Fitting a minibinder to a patch of aromatic loops

How does a small protein grip a site made mostly of loops, where greasy rings lie among polar side chains and backbone groups? It has to cover the rings without stranding the polar atoms, which need new partners if they lose their water. That is the problem posed by this site on the anaerobic ribonucleoside-triphosphate reductase-activating protein from the Terrabacteria group.

The target sequence: MRNPKPKEWTAEKFSKGKIADYKPFNFVDGDGVRCSIYVSGCPFACKGCYNKIVQNFNYGVDYTDELEERILNDLAQPYVQGLTLLGGEPFLNTQVLNRLVAKVRERFGDTKDIWSWSGYYWEELLQETDDKLWLLNHIDVLVDGRFELDKLDLNLRFRGSSNQRIIDVKKSLAQGEMVLWLDGKYDDI

The starting design, a 92-residue minibinder: MKRRYYIKSFPFPGNGEVFVIAKDNDIYVILLKKDGEHIPLGSIENPKDPEEVLENLVKSLEKYSKSGKLTAKTLEKILKKLGFEILKEIED

Co-folded model of the target and the binder:
Amino acid sequence: MRNPKPKEWTAEKFSKGKIADYKPFNFVDGDGVRCSIYVSGCPFACKGCYNKIVQNFNYGVDYTDELEERILNDLAQPYVQGLTLLGGEPFLNTQVLNRLVAKVRERFGDTKDIWSWSGYYWEELLQETDDKLWLLNHIDVLVDGRFELDKLDLNLRFRGSSNQRIIDVKKSLAQGEMVLWLDGKYDDI
Amino acid sequence: MKRRYYIKSFPFPGNGEVFVIAKDNDIYVILLKKDGEHIPLGSIENPKDPEEVLENLVKSLEKYSKSGKLTAKTLEKILKKLGFEILKEIED
Repeated sequence: MRNPKPKEWTAEKFSKGKIADYKPFNFVDGDGVRCSIYVSGCPFACKGCYNKIVQNFNYGVDYTDELEERILNDLAQPYVQGLTLLGGEPFLNTQVLNRLVAKVRERFGDTKDIWSWSGYYWEELLQETDDKLWLLNHIDVLVDGRFELDKLDLNLRFRGSSNQRIIDVKKSLAQGEMVLWLDGKYDDI
Repeated sequence: MKRRYYIKSFPFPGNGEVFVIAKDNDIYVILLKKDGEHIPLGSIENPKDPEEVLENLVKSLEKYSKSGKLTAKTLEKILKKLGFEILKEIED
């Protein structure tokens, strides 16, 4: 597993703008019914990584205007709660994802929430580049932390290993300290 | 306690699935195609008794699904009987 120093990895250097998958309808990638976009590329090299093929930044297809409009149309459905950012590392694909998230906020405001996974921890993201900080400031829930095989727990909601946390981003930024989603009561529901 | 989401699916002709989704006090019926496309077929917004409507919908869908009679026509009849707005008409 690789542990980056602050600002060591940038989307500008790493991202190829590739999309590994788009799942327009699911309910396993966050709270409620989700539209999930899976970006490609992840340099953390976690032992036992669940999705090794998506670690390759060149894997997948280009992000197109057609895909973007499809995602926006799917999000407009009243039974869809929000957008989920997954795949490799969302915070190393900010050229694509910041564009998408900006349009989601423009079209829907806060009526659709945004969840994102990241191999970065909350504390690490606060020391990151402006593009990553922009993304962090425009999502609602962060599932943070690198997968750790020796902490694997199959009973965890939305996480693979017990070091990972589900963070209420807006409350955390407003209070100036990390606040867990549902005050940490997310494994009991 | 009121459920934020209720989700249940039923097999549908053509290798698709029909999903019943209750979100807050609204109920949606969705066709999920094999290719991942989801099409809203009907909705009812904030009915007088959302739990009763949901229960009746699910019971009807279970009955028709188990008997092999769940089709586009029978689904539309079930939805109209329960007061749903038809959002998309489909053919068998």

All structures here are computed rather than measured, and each change in binding is a model's judgment of the predicted interface.

The binder meets the target mainly with its strands. Its Ile21, Lys23, Tyr28, Ile30, His38 and Pro40 gather around the target's Tyr79. Its Phe19, Ile21, Leu32 and His38 touch the target's Phe25, while Ile7 and Phe19 cover the target's Phe27. From a loop, binder Tyr5 reaches target Gly32, Val33 and Gln81. Each round mutates the best design so far, and only improvements are kept.

Were the binder to carry Lys23Glu + Ile30Leu, how would it fare? Likely far worse than the starting design. Both original residues lie against target Tyr79, and the model cannot place the variant with confidence. Reversing a charge or moving a side chain's branch point could each spoil the fit around that ring.

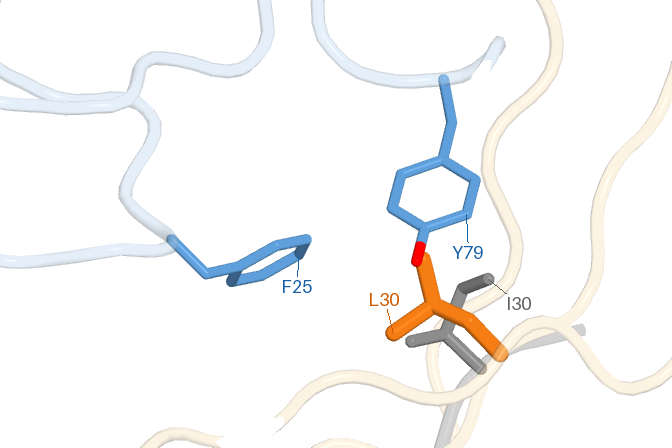
Ile30Leu near target Phe25 and Tyr79, with the old side chain in gray, the new one in orange and target residues in blue. Here and below, any dashes link polar atoms that lie close in one sampled model; the text goes by what most predictions agree on, which may be fewer bonds.

Would the Leu32Gly + Pro40Glu variant bind better or worse? Worse, the model predicts. Glycine gives up Leu32's contact with target Phe25, and Glu40 keeps target Tyr79 but loses Gln77. The binder shifts, bringing its Ile30 onto Phe25 while its His38 lets go of target Pro24 and Asp74. The new contact apparently cannot repay those losses.

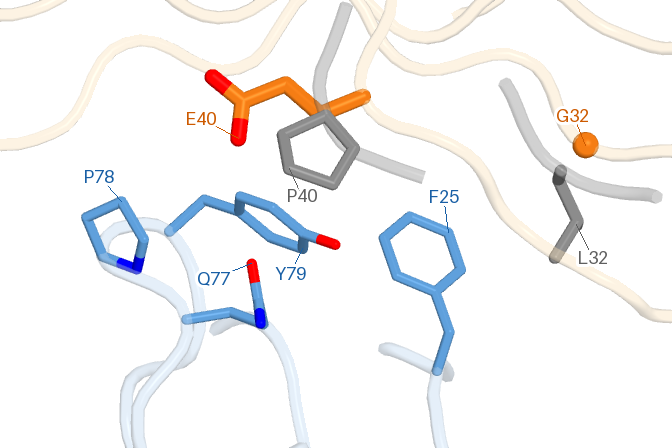
Pro40Glu and Leu32Gly with target Phe25, Gln77, Pro78 and Tyr79.

Is Ile21Leu + Tyr28Met + Gly36Asn good or bad for binding? Very bad, by prediction. The binder settles differently, with residue 21 trading target Phe25 and Tyr79 for Phe27. Met28 loses the tyrosine's hold on target Pro78 and Tyr79, and Asn36 finds no lasting partner where glycine grazed target Pro24. Even the binder's unchanged Tyr5 loses much of its grip, so the disruption extends beyond the mutated sites.

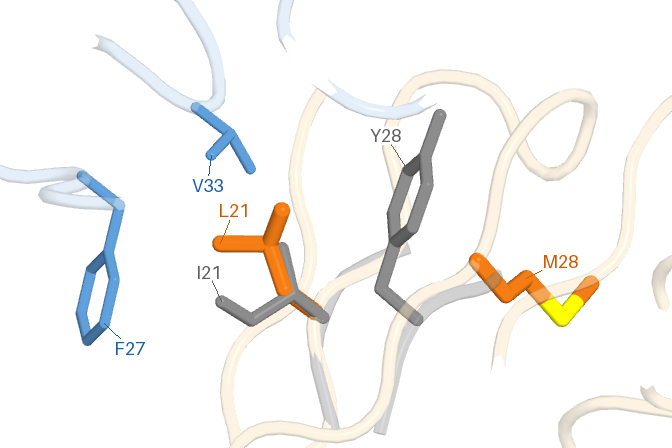
Ile21Leu and Tyr28Met with target Phe27 and Val33, the old binder overlaid on the new pose.

How would a binder carrying Tyr5Ser + Ile21Phe fare? Likely far worse, with no convincing bound arrangement. Binder Tyr5 normally donates a hydrogen bond to the backbone of target Tyr79, a reach serine probably cannot match. Phenylalanine may also crowd the space Ile21 fills by target Phe25 and Tyr79. Either could be responsible.

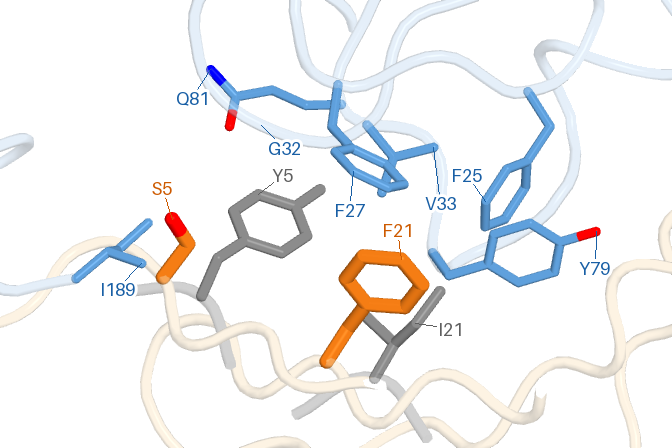
Tyr5Ser and Ile21Phe with target residues including Phe25, Val33, Tyr79 and Gln81.

Would Tyr28Leu + Ile30Val bind better or worse? Much worse, according to the model, which finds no reliable way to dock it. The mutations remove a ring from beside target Pro78 and Tyr79 and shorten another neighbor of Tyr79. Together they may leave that patch poorly covered.

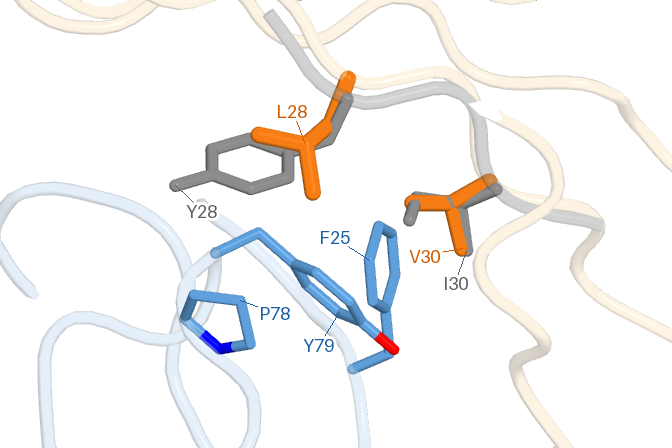
Tyr28Leu and Ile30Val with target Phe25, Pro78 and Tyr79.

Good or bad for binding: Tyr28Gly + Ile30Thr? The prediction is very bad, and the binder's placement is again uncertain. Glycine has no side chain to offer target Pro78 and Tyr79, and threonine brings a hydroxyl where isoleucine presented only hydrocarbon to Tyr79. Lost nonpolar packing is a plausible cause.

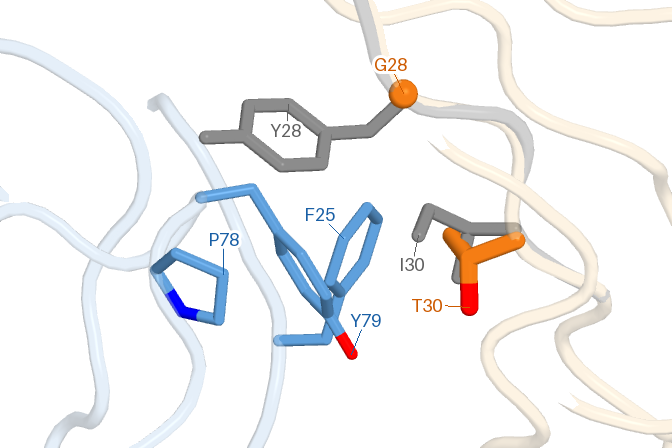
Ile30Thr and Tyr28Gly overlaid on the earlier pose, with target Phe25, Pro78 and Tyr79.

Were the binder to carry Lys23Glu + Tyr28His + Leu32Arg, how would it do? Likely worse. His28 preserves the contacts with target Pro78 and Tyr79, and Arg32 stays on target Phe25 and adds a hydrogen bond to its backbone. Binder Arg3 gains hydrogen bonds too. But Glu23 leaves Tyr79, and binder His38 loses its bond to the backbone of target Pro24. Extra hydrogen bonds need not add up to a better interface.

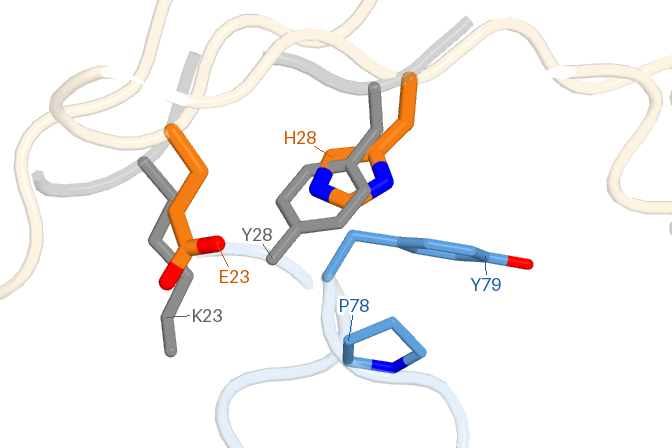
Tyr28His and Lys23Glu beside target Pro78 and Tyr79.

Would the Ile30Val + Ser60Lys variant bind better or worse? Better, the model predicts, and it becomes the best design so far. Valine still rests on target Tyr79, one carbon smaller but branched near the backbone like isoleucine. Binder position 60, in a helix, has no consistent contact before or after. The credit cannot be divided, but the result suggests that losing Tyr28 was the main trouble with Tyr28Leu + Ile30Val.

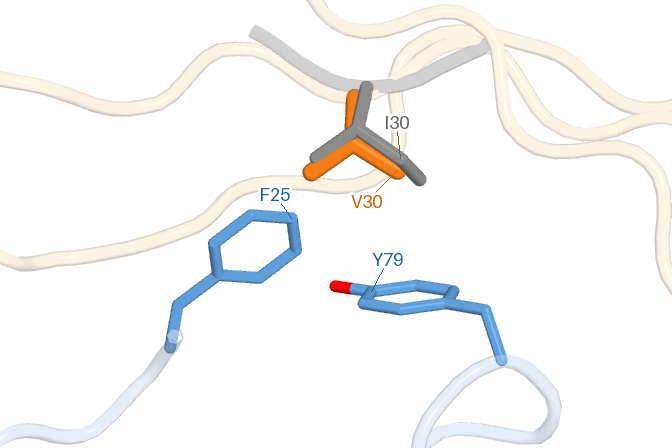
Ile30Val with target Phe25 and Tyr79.

Is Tyr5His + Phe12Tyr + Leu32Val good or bad for binding? Good, by prediction, and all three are carried forward. His5 gives up tyrosine's hydrogen bonds to the target backbone, but stays against target Gly32 and hydrogen-bonds to Gln81. It leaves target Val33, which binder Ile21 picks up. Val32 still touches target Phe25, and binder residue 12 stays out of the interface. The smaller side chains may let the surfaces settle together, though no mutation is tested alone.

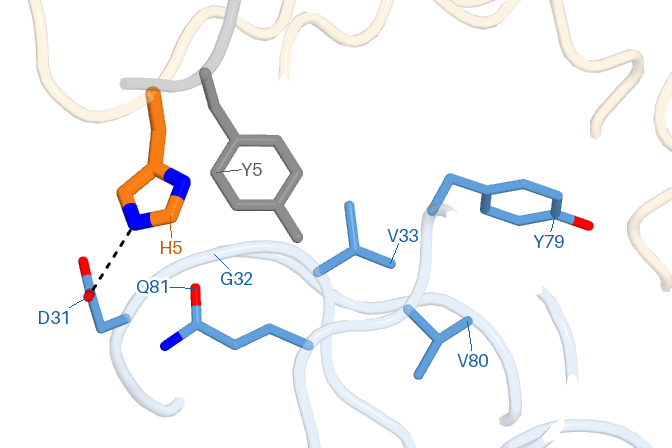
Tyr5His with target Asp31, Gly32, Val33, Tyr79, Val80 and Gln81.

How would the binder fare with Ser9Pro + Glu89Ile? Likely better than the best design so far, so both mutations stay. Neither position makes lasting contact with the target before or after, and their contacts do not explain the gain.

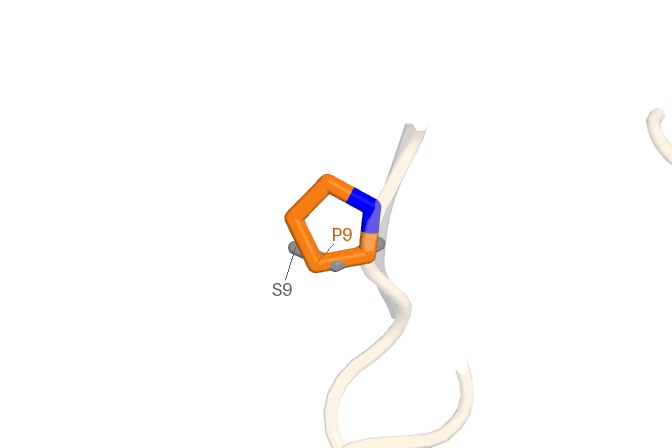
Ser9Pro, with no target residue near enough to draw.

Would His5Lys + Val30Gln bind better or worse? Far worse in the model, with no dependable pose. In the best design so far, His5 hydrogen-bonds to target Asp31 and Gln81, a geometry that flexible lysine may not reproduce despite its favorable charge. Glutamine, meanwhile, puts a polar amide where valine met target Tyr79.

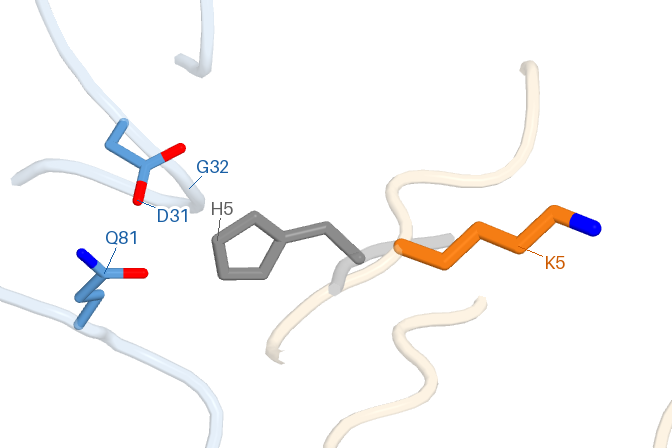
His5Lys overlaid on the earlier pose, with target Asp31, Gly32 and Gln81.

Good or bad for binding: Arg4Gln + Pro40Ser? Bad, the model expects. Binder Arg4 forms a salt bridge with target Asp31 and leans on target Ile189, whereas neutral glutamine merely brushes target Gln81. Binder His5 also loses its bond to Asp31. Ser40 retains little of proline's contact with target Gln77 and Tyr79, so both charge pairing and packing may contribute to the decline.

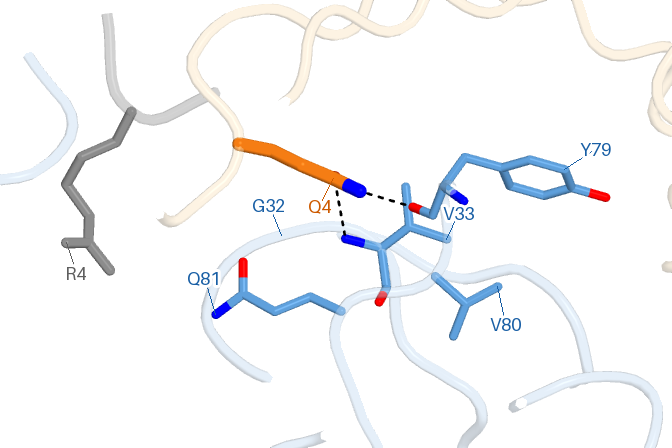
Arg4Gln with target Gly32, Val33, Tyr79, Val80 and Gln81, the old binder overlaid on the new pose.

Were the binder to carry His5Phe + Val30Phe, how would it fare? Likely far worse. Both rings find contacts, Phe5 with target Gly32 and Val33, and Phe30 with target Phe25 and Tyr79. Yet phenylalanine cannot make histidine's hydrogen bonds, and binder Ile7 loses Gly32 and Val33 while binder Phe19 loses Phe25. The new rings seem to displace their own neighbors.

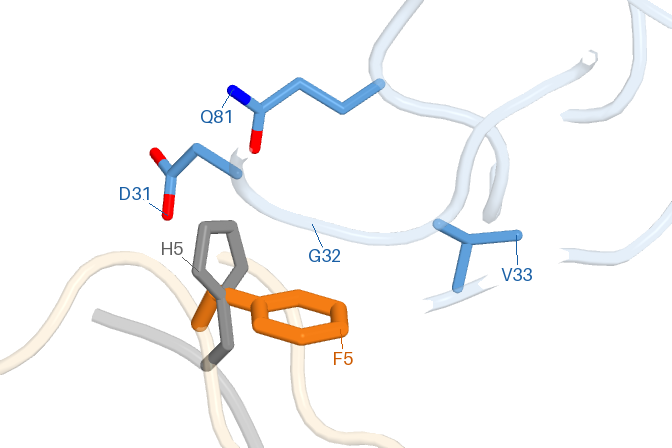
His5Phe with target Asp31, Gly32, Val33 and Gln81.

Would Lys23Ala + Ile39Lys bind better or worse? Worse, by prediction. Alanine loses Lys23's contacts with target Tyr79 and Gln81, and binder His5 drops its bond to target Asp31. Binder residue 39 only grazes Tyr79 either way. This hints that the long chain of Lys23 is useful packing material, although the round does not isolate it.

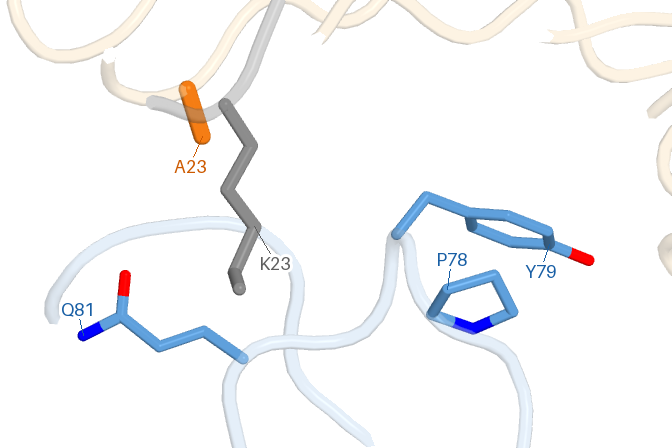
Lys23Ala with target Pro78, Tyr79 and Gln81.

Is Val30Trp + Val32Ile good or bad for binding? Very bad, says the model, which cannot settle on a complex. Binder Val30 touches target Tyr79 and binder Val32 touches target Phe25, and both grow here. Bulky tryptophan is the likelier culprit, since position 32 has already accommodated leucine.

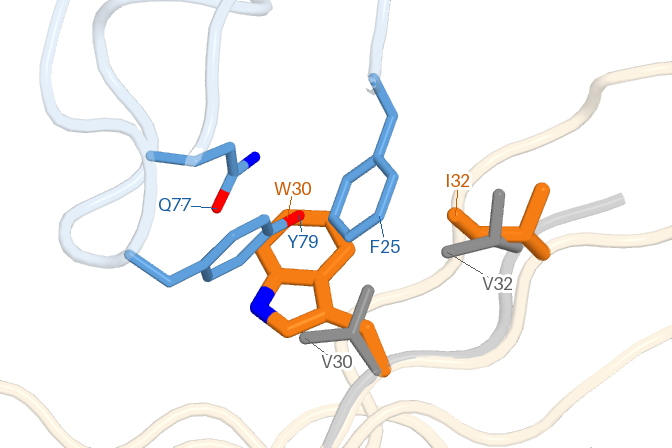
Val30Trp and Val32Ile overlaid on the earlier pose, with target Phe25, Gln77 and Tyr79.

How would a binder with Arg4Val + Asp35Trp + Gly36Trp do? Likely worse. Trp36 now lies against target Pro24, which Trp35 only skims, and Val4 touches target Gly32 and makes a backbone hydrogen bond to Gln81. Binder Met1 gains contacts as well. However, target Asp31 loses both its salt bridge and its bond to binder His5, which may outweigh these additions.

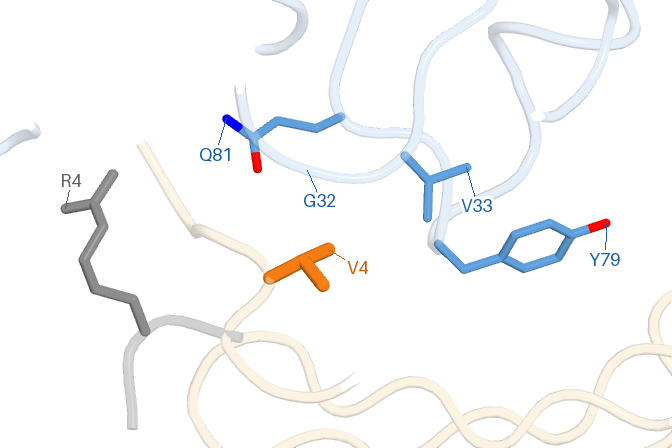
Arg4Val with target Gly32, Val33, Tyr79 and Gln81, the old binder overlaid on the new pose.

Would Pro13Ser + Lys81Glu bind better or worse? Neither: predicted binding is about the same, and the mutations are not kept. These binder positions, in a loop and a helix, do not engage the target in either version, which may be why even a charge reversal matters little.

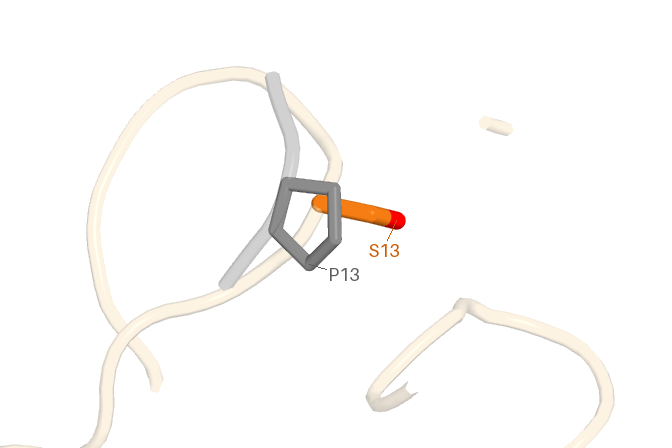
Pro13Ser, with no target residue close enough to show.

Good or bad for binding: Lys23Leu + Val30Glu? Very bad, in the prediction, and no trustworthy pose emerges. Leucine may not follow lysine's path along target Tyr79 and Gln81. Glutamate places a charge at valine's nonpolar contact with Tyr79, where shedding water would probably be costly.

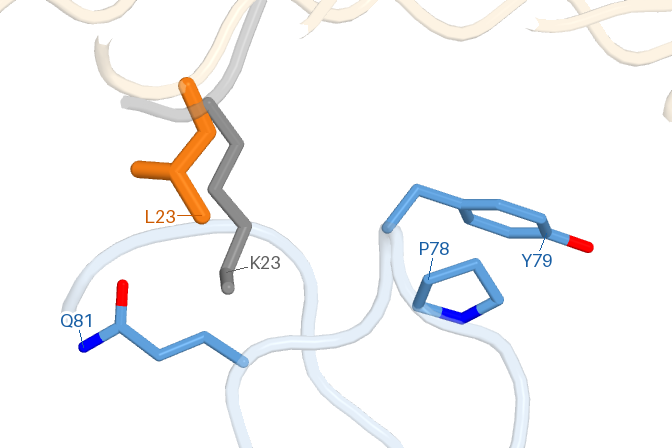
Lys23Leu overlaid on the earlier pose, with target Pro78, Tyr79 and Gln81.

The best design overall carries Tyr5His + Ser9Pro + Phe12Tyr + Ile30Val + Leu32Val + Ser60Lys + Glu89Ile. It is predicted to bind far better than the start, with a confidently modelled interface.

Its sequence: MKRRHYIKPFPYPGNGEVFVIAKDNDIYVVLVKKDGEHIPLGSIENPKDPEEVLENLVKKLEKYSKSGKLTAKTLEKILKKLGFEILKIIED

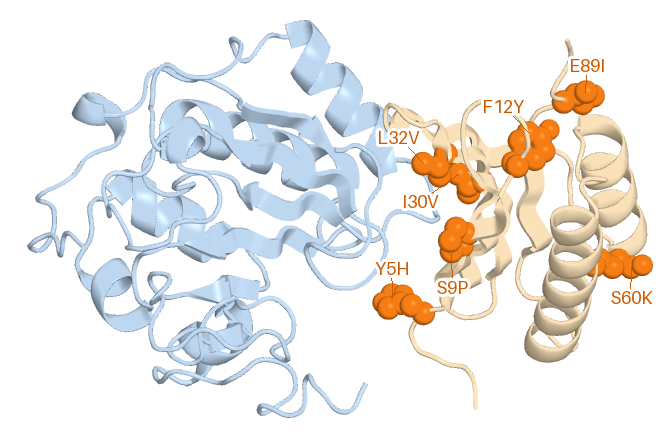
The final complex, with the target in pale blue, the binder in pale orange and side chains that differ from the start as orange spheres.

What does this target want? The predictions favor a closely fitted, largely nonpolar surface over its Phe25, Phe27 and Tyr79. On the binder, that means hydrophobic Ile7, Phe19 and Ile21, compact valines at 30 and 32, an aromatic ring at 28, and the packing of Lys23 and Pro40. They also favor well-placed polar partners: binder Arg4 for target Asp31, binder His5 for target Asp31 and Gln81, and binder His38 for target Tyr79 and the Pro24 backbone.

Because the mutations come in groups, rules for single positions remain inferences. Still, the predictions argue against bulky, polar or charged residues at binder position 30, where even leucine appears in a much poorer variant. They also disfavor removing the ring at 28, replacing Ile21 or Lys23, and trading the bonds to target Asp31 for more hydrophobic surface.